User: How does a small helical binder grip a site made of strand edges and loops, where nonpolar patches lie among charged and polar groups? The target is a cupin domain-containing protein from Faecalicoccus pleomorphus.

Target sequence: MEYIQKKEVAIDALPGRGLQRIVGKQSLFDSDQMTVGYALYSKEYGEMEPHSHAEETVIITHSEKGWIEWGDTRDNLSHRCELEEGMVFHIPKGEWHVFRYAEGGCVEIVFIYGQTDQVRPEDK

Starting binder: SEYERELAALLAQMTPEERQELMQRMARAMEIGRQLPEGPFSESEELQAMVVQSRIILAEAEARRAKN

In silico complex, binder last:
Amino acid sequence: MEYIQKKEVAIDALPGRGLQRIVGKQSLFDSDQMTVGYALYSKEYGEMEPHSHAEETVIITHSEKGWIEWGDTRDNLSHRCELEEGMVFHIPKGEWHVFRYAEGGCVEIVFIYGQTDQVRPEDK
Amino acid sequence: SEYERELAALLAQMTPEERQELMQRMARAMEIGRQLPEGPFSESEELQAMVVQSRIILAEAEARRAKN
Repeated sequence: MEYIQKKEVAIDALPGRGLQRIVGKQSLFDSDQMTVGYALYSKEYGEMEPHSHAEETVIITHSEKGWIEWGDTRDNLSHRCELEEGMVFHIPKGEWHVFRYAEGGCVEIVFIYGQTDQVRPEDK
Repeated sequence: SEYERELAALLAQMTPEERQELMQRMARAMEIGRQLPEGPFSESEELQAMVVQSRIILAEAEARRAKN
């Protein structure tokens, strides 16, 4: 068994978020079965673009004036939900979504994929 | 573009060592993007990341000087 405290994991600055890779391919703890980490969405990392990918589960660990938008296409995100700590979202493969926050706000999540490869929905 | 102009201004404030650090951090970020299920980053995301990373590197340098 391996364990770590979140605060001990270095944050990688990526486009639109700070990322902490915990479990997965070439992550702190190796796995060929799942990908798990934290993501921080805040102004310091720039705005996220809407995206879609493999099936994901998201747990909200912190929200300041945050929400999620989602929909069937990149250009039509017709659904919105205000975020509170402890909310859990199951995001089906291929569903377009994006995390947003008002000025001075942020969103932090745990993200979970049941895979470690980059097989996009449109390629399966 | 506005991002390109901002990046040029940030790079002008950096030492050669800080620019090398930027390149190393960008290489790491792009490698992470190729390893994650959410897929690799676009050109627009790469440019945005260069701006973000430059700001972070300069802020760290400012913090080190303020410490003295």

Advisor: It has to cover the nonpolar patches while giving any polar group it buries a partner in place of water. This design meets the target with its second helix, its third helix and the loop between them. All structures and binding outcomes here are computed, not measured.

User: The first variant changes Ala49 to Leu and Gln53 to Asn in the binder's third helix. Ala49 rests on target Pro15, and Gln53 hydrogen-bonds to the backbone of target Ala13. Is that favourable for binding?

Advisor: Yes, it is predicted to be favourable, and it becomes the current lead. Leu49 spreads across target Ala13, Leu14 and Pro15, while Asn53 only grazes Ala13. The wider nonpolar contact probably outweighs the lost hydrogen bond, though neither replacement is tested alone.

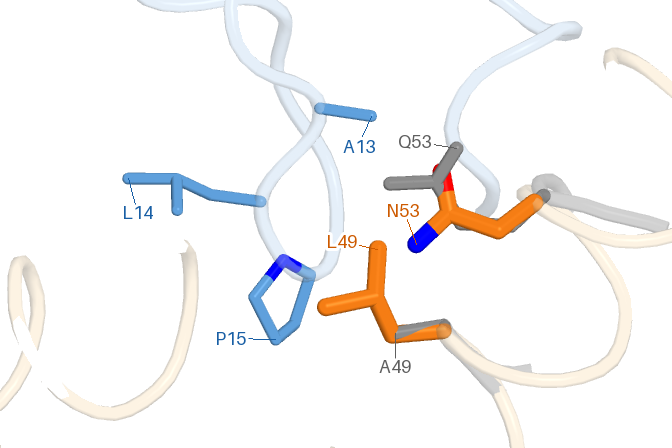
Ala49 to Leu and Gln53 to Asn beside target Ala13, Leu14 and Pro15, with old side chains gray, new ones orange and target residues blue. Only one of the repeated predictions is pictured each time, with dashes for its possible hydrogen bonds; the description keeps to bonds found in a majority of the models.

User: Arg28, in the binder's second helix, forms a salt bridge with target Asp12 but lies near the like charge of target Arg21. Which way, if any, does Arg28 to Tyr move binding?

Advisor: Sharply downward, in the prediction. Tyrosine still touches Asp12 and hydrogen-bonds to Arg21, but the salt bridge is gone, which suggests that positive charge matters here.

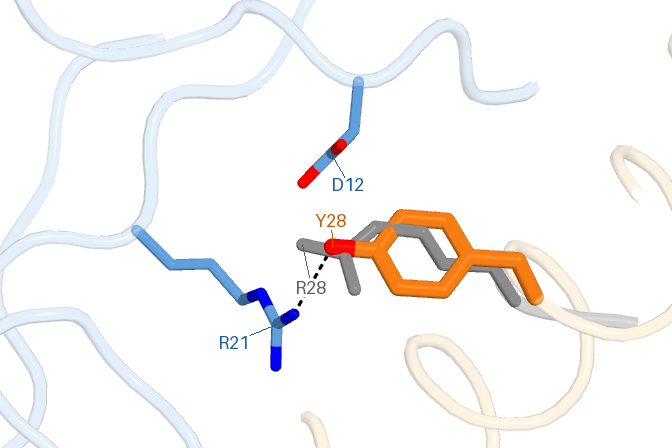
Arg28 to Tyr, with target Asp12 and Arg21.

User: Binder Gln35 ends that helix, lying against target Gln26 and hydrogen-bonding to it and Arg21. Does Gln35 to Ser do anything to binding?

Advisor: Not really; it is modelled as neutral, so the current lead stays. Serine keeps only the bond to Arg21, suggesting that the Gln26 contact is dispensable. Elsewhere, binder Glu38 settles against target Tyr113 but nears the like-charged Glu56.

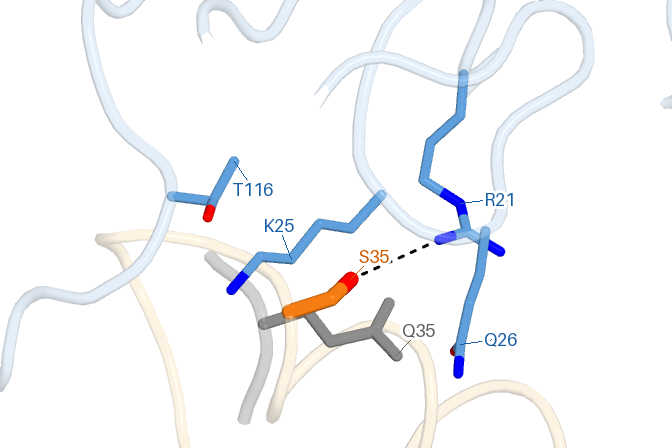
Gln35 to Ser, with target Arg21, Lys25, Gln26 and Thr116.

User: Val52, in the binder's third helix, sits against target Tyr45. True or false: with Val52 to Met, the binder binds less well than the current lead.

Advisor: True, it is expected to bind far less well. No reliable bound arrangement emerges, so there are no new contacts to interpret. Possibly the space suits compact valine but not a long, flexible chain.

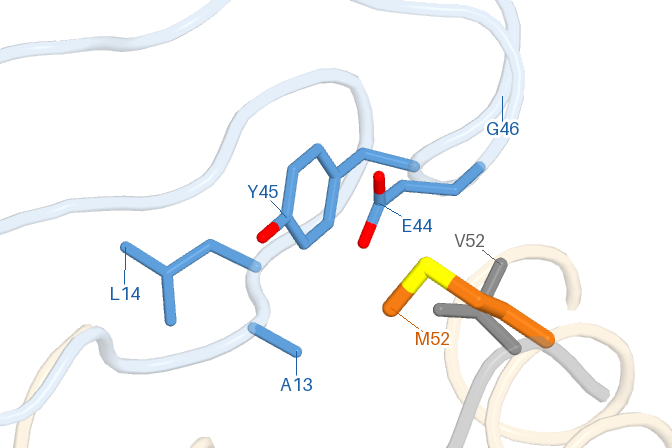
Val52 to Met, with target Ala13, Leu14, Glu44, Tyr45 and Gly46.

User: Would a variant with Gly39 to Arg and Glu45 to Leu improve on the current lead? The binder's loop glycine just brushes target Gln118, and its third-helix glutamate lies on target Pro15.

Advisor: No, it is a predicted setback. Arg39 reaches target Trp96 and pairs with Glu122, while Leu45 touches target Pro15 and Glu49. Binder Pro40 meets target Arg120, but binder Gly33 loses its backbone hydrogen bond to Gln118. The loop may be displaced, though either replacement could be responsible.

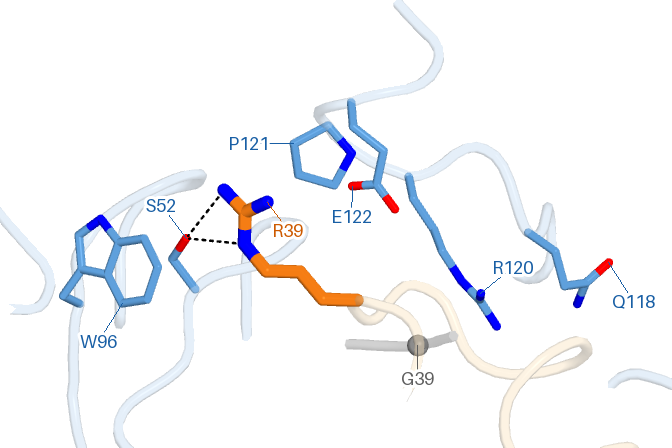
Gly39 to Arg, with target Ser52, Trp96, Gln118, Arg120, Pro121 and Glu122.

User: Ile32, in the binder's second helix, nestles against target Asp12, Leu14 and Arg21. Is Ile32 to Val a favourable change?

Advisor: No, it is computed to be strongly unfavourable. Valine keeps Leu14 and Arg21 but no longer reaches Asp12, and binder Leu36 loses its backbone hydrogen bond to target Gln118. That one carbon costs so much suggests a close fit.

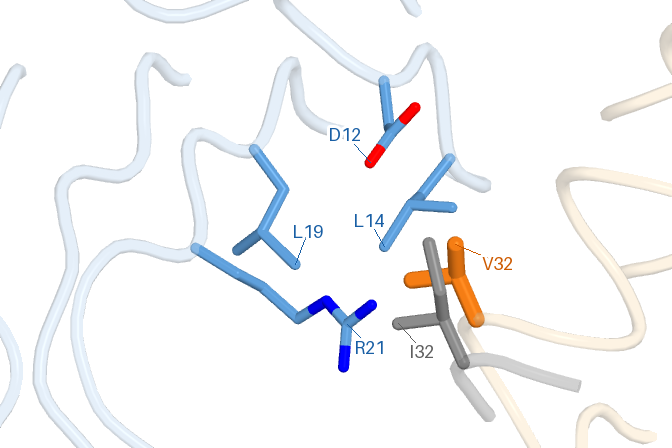
Ile32 to Val, with target Asp12, Leu14, Leu19 and Arg21.

User: Nearby, binder Arg34 makes a backbone hydrogen bond to target Gln118. In what direction would Arg34 to Gln move binding?

Advisor: Downward, according to the prediction. Gln34 has no lasting contact with the target, and binder Leu36 again loses its bond to Gln118. The arginine may act indirectly, by holding the helix end in position.

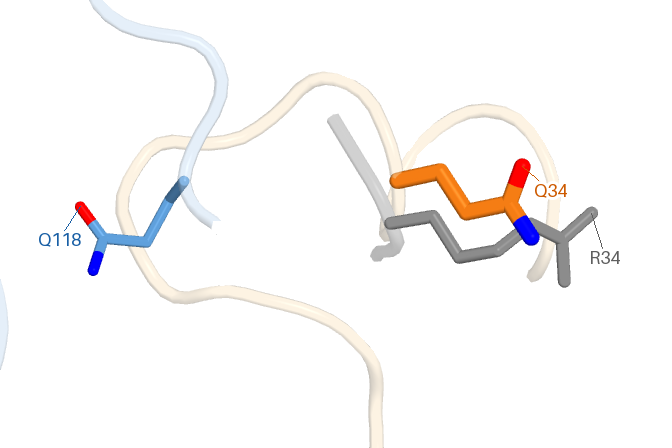
Arg34 to Gln, with target Gln118.

User: Glu38, in the binder's loop, forms a salt bridge with target Arg17, hydrogen-bonds to His51 and leans on His53. Does Glu38 to Asp affect binding at all?

Advisor: Not appreciably, in the model, and the glutamate stays. Aspartate gives up the His51 bond but keeps the salt bridge and the His53 contact. Charge seems to count for more than reach.

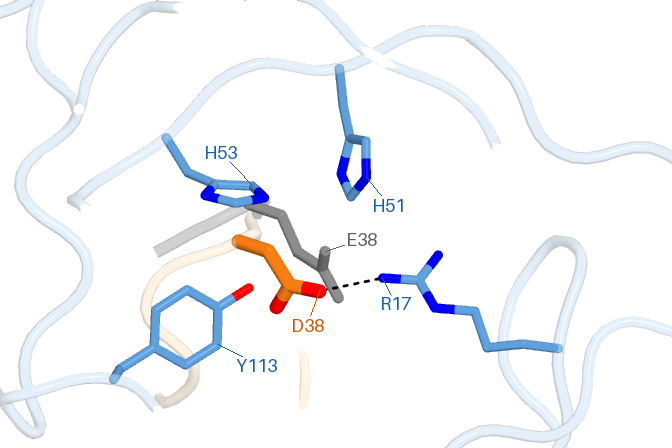
Glu38 to Asp, with target Arg17, His51, His53 and Tyr113.

User: The binder's loop residue Pro40 only skims target Gln118. True or false: Pro40 to Ala leaves it binding less well.

Advisor: False; it is predicted to bind about as well, and the current lead is unchanged. Alanine skims Gln118 too, so the proline ring appears to add little here.

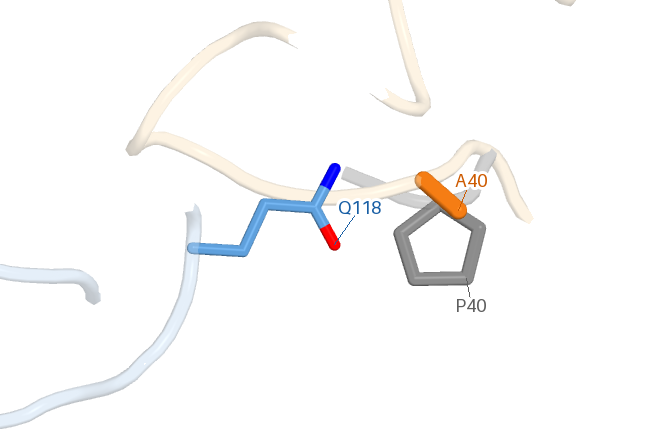
Pro40 to Ala, with target Gln118.

User: Back to binder Glu45, which lies on target Pro15. Would Glu45 to Met, by itself, be an improvement?

Advisor: No, the prediction is a large setback, with no trustworthy placement on the target. Both variants with a nonpolar residue here fare worse, hinting that this position needs polarity, but the contacts do not show why.

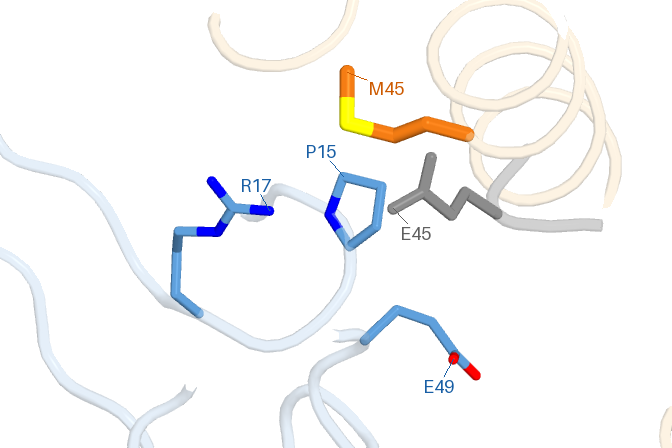
Glu45 to Met, laid onto the earlier design's pose, with target Pro15, Arg17 and Glu49.

User: Binder Arg28 still pairs with target Asp12, close to target Arg21. Is Arg28 to Lys favourable?

Advisor: Yes, it is modelled as favourable, and it joins Leu49 and Asn53 in the current lead. Lysine keeps the contact and salt bridge with Asp12, and its charge no longer sits close to Arg21. It probably eases the repulsion while preserving the attraction that tyrosine gives up.

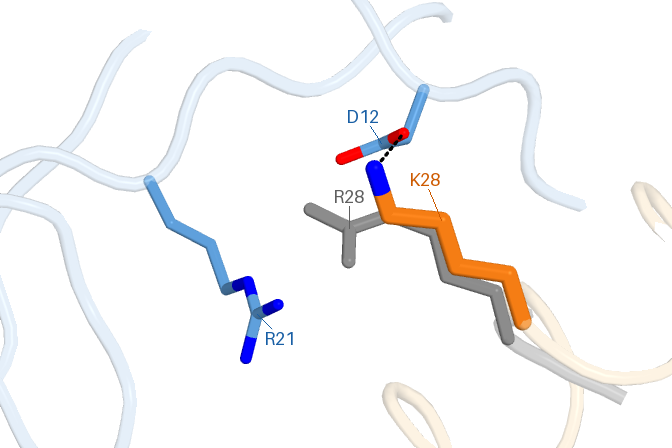
Arg28 to Lys, with target Asp12 and Arg21.

User: Its neighbour in the binder, Ala29, makes only faint contact with target Ala13 and Leu14. Which way does Ala29 to Leu send binding?

Advisor: Steeply downward, by the computation, and the complex has no dependable pose. Faint contact need not mean spare room: a larger side chain may push the helix away from the target.

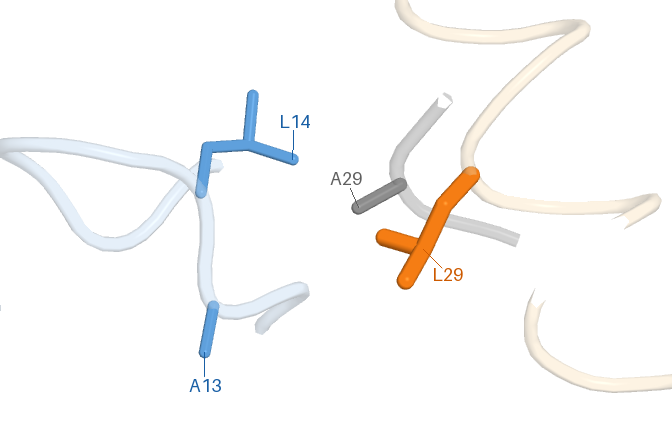
Ala29 to Leu, with target Ala13 and Leu14.

User: Binder Pro40 remains at the fringe of target Gln118. Does Pro40 to Tyr make any difference?

Advisor: Yes, it weakens predicted binding. The ring merely brushes target Gln118, Arg120 and Asp123, while binder Glu45 comes against target Glu49. Since alanine is tolerated, added bulk seems a likelier cause than losing proline, though the contacts do not settle it.

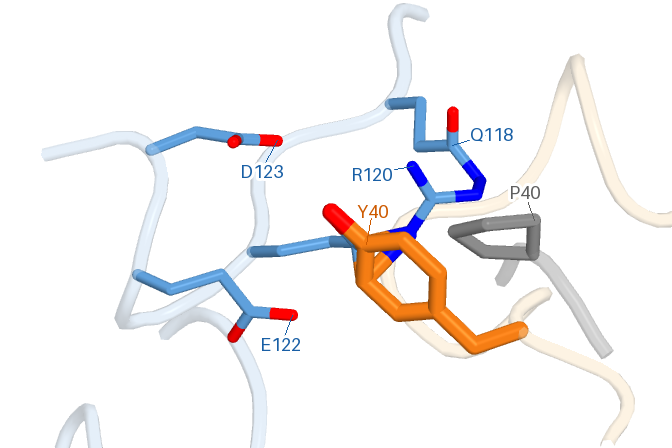
Pro40 to Tyr, with target Gln118, Arg120, Glu122 and Asp123.

User: Next come Gln35 to Asn and Ala66 to Lys. Binder Gln35 bonds to target Arg21 and Gln26, while Ala66, late in the third helix, has no regular target contact. True or false: this variant binds less well.

Advisor: True, the model has it binding less well. Asn35 keeps a bond to Gln26 and touches target Lys25 but loses Arg21; Lys66 stays clear of the target. Binder Leu36 gains contact with target Leu19, while binder Lys28 lies less snugly on Asp12. Losing the Arg21 bond, which serine keeps, may contribute, but the replacements cannot be separated.

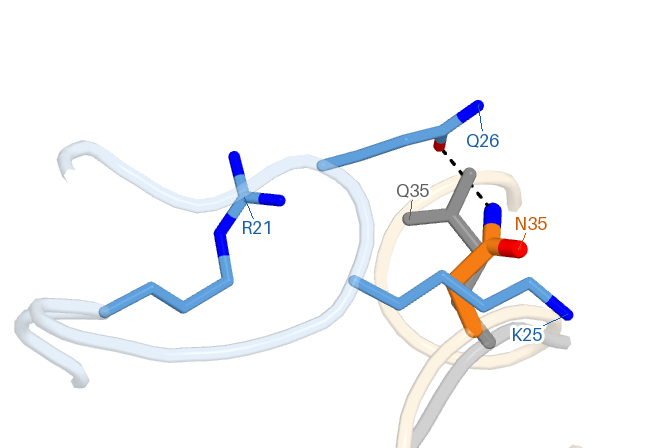
Gln35 to Asn, with target Arg21, Lys25 and Gln26.

User: Leu36 begins the binder's loop, with a backbone hydrogen bond to target Gln118. Would Leu36 to Phe improve on the current lead?

Advisor: No, it is predicted to be a lateral change, so leucine stays. Phenylalanine keeps that bond and contacts target Leu14, Leu19, Thr35 and Phe111. However, binder Gln35 loses its hydrogen bonds, binder Pro37 leaves target Gln115, and binder Lys28 nears target Arg21. These costs may cancel the new packing and smaller gains, such as a bond from binder Glu31 to target Gln26.

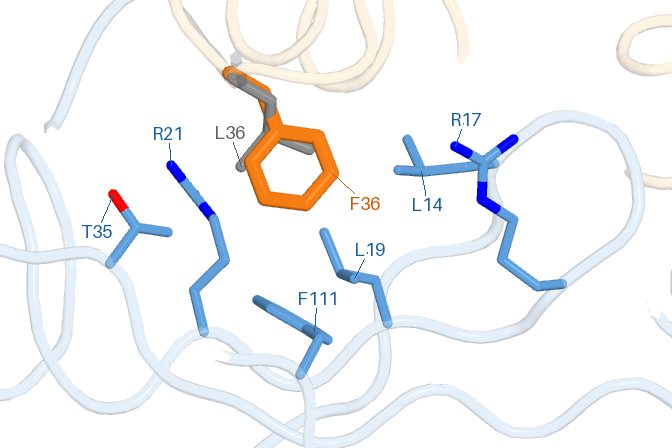
Leu36 to Phe, with target Leu14, Arg17, Leu19, Arg21, Thr35 and Phe111.

User: In the current lead, binder Glu38 pairs with target Arg17, touches His51 and His53, and hydrogen-bonds to Tyr113, near the like-charged Glu56. Is Glu38 to Trp favourable?

Advisor: No, it is expected to be very unfavourable. Tryptophan contacts target Leu14, Arg17, Leu19, His53, Phe111 and Tyr113, and still hydrogen-bonds to Tyr113, but cannot form the salt bridge. Given that aspartate is tolerated, broad packing apparently cannot replace the negative charge.

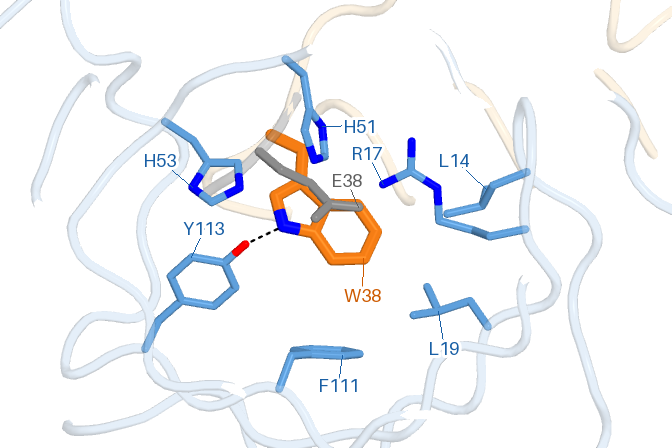
Glu38 to Trp, with target Leu14, Arg17, Leu19, His51, His53, Phe111 and Tyr113.

User: Binder Ile32 still sits among target Asp12, Leu14 and Arg21. In what direction would Ile32 to Arg move binding?

Advisor: Far downward, in the prediction, with no convincing bound structure. Arginine would plausibly put a long, charged chain against nonpolar Leu14 and positive Arg21. With valine also faring badly, both size and nonpolar character seem to matter.

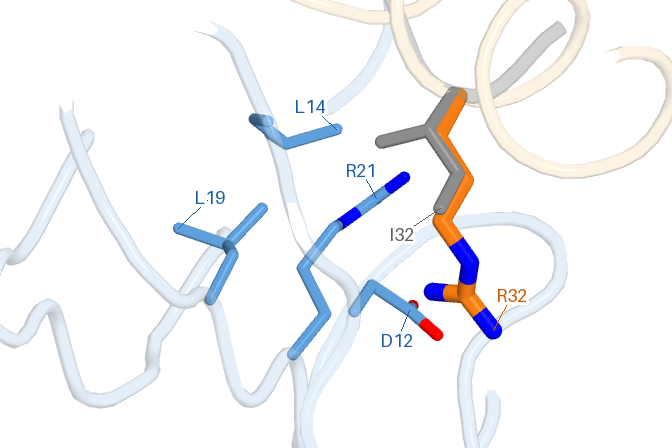
Ile32 to Arg, with target Asp12, Leu14, Leu19 and Arg21.

User: The binder's Gly39 hardly reaches target Gln118. Does Gly39 to Pro do anything to binding?

Advisor: Yes, it strengthens predicted binding and is carried into the current lead. Proline rests on target Ser52 and His53, and binder Glu38 gains packing against target Tyr113. The compact ring probably adds contact while stiffening the loop, which the flexible arginine tried earlier would not do.

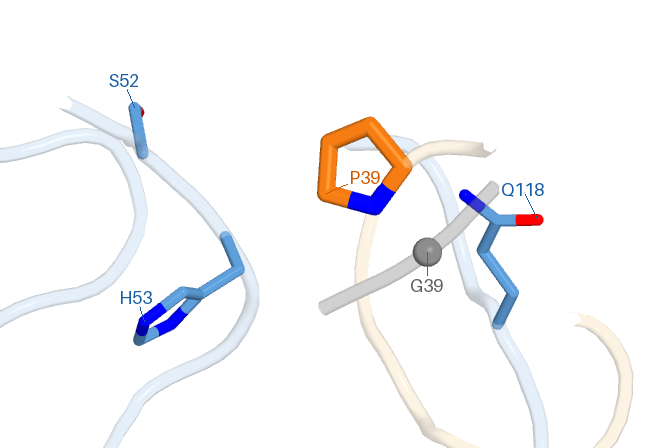
Gly39 to Pro, with target Ser52, His53 and Gln118.

User: Binder Ala29 is still in light contact with target Ala13 and Leu14. True or false: with Ala29 to Phe, the binder binds less well.

Advisor: True, and by a wide predicted margin. The ring lies on target Asp12 and Leu14, but binder Lys28 loses its packing on Asp12 and binder Leu49 loses target Ala13. As with leucine, bulk here probably wedges the partners apart.

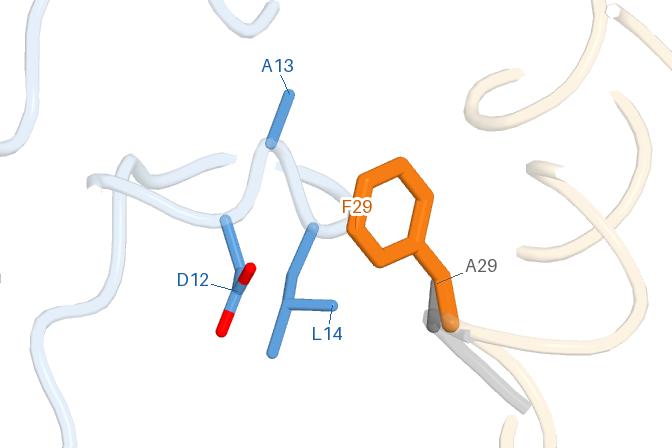
Ala29 to Phe, with target Asp12, Ala13 and Leu14.

User: Which design comes out best overall?

Advisor: The one combining Arg28 to Lys, Gly39 to Pro, Ala49 to Leu and Gln53 to Asn. It is predicted to bind far better than the start, with a confidently modelled interface.

Final binder: SEYERELAALLAQMTPEERQELMQRMAKAMEIGRQLPEPPFSESEELQLMVVNSRIILAEAEARRAKN

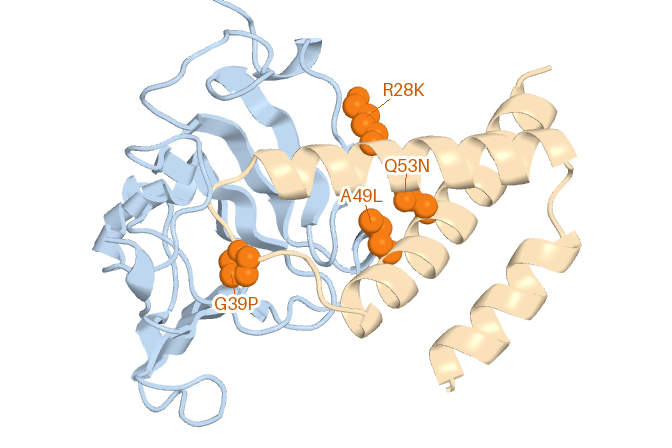
The whole final complex, with the target pale blue, the binder pale orange and side chains that differ from the start as orange spheres.

User: So what does this target want from a binder?

Advisor: The predictions favor closely fitted nonpolar groups along the target's stretch from Asp12 to Pro15: binder Ile32 and Phe41 against Leu14, and binder Leu49 across Ala13 to Pro15, with binder Val52 on target Tyr45 nearby. Phe41 is never varied, and Leu49 is tested only together with Asn53.

They also favor complementary charges: lysine at binder position 28 for target Asp12, clear of Arg21, and either acidic residue at binder position 38 for target Arg17. In the binder's loop, Pro37 lies on target Thr35, Tyr113 and Gln115, and Pro39 suits target Ser52 and His53. Binder Arg34 and Glu45 are best kept, while binder positions 35, 36 and 40 accept serine, phenylalanine and alanine respectively, without gain.

They disfavor bulk at binder positions 29 and 40, a shorter or charged side chain at 32, methionine at 45 or 52, and trading the salt bridge at 28 or 38 for an aromatic ring.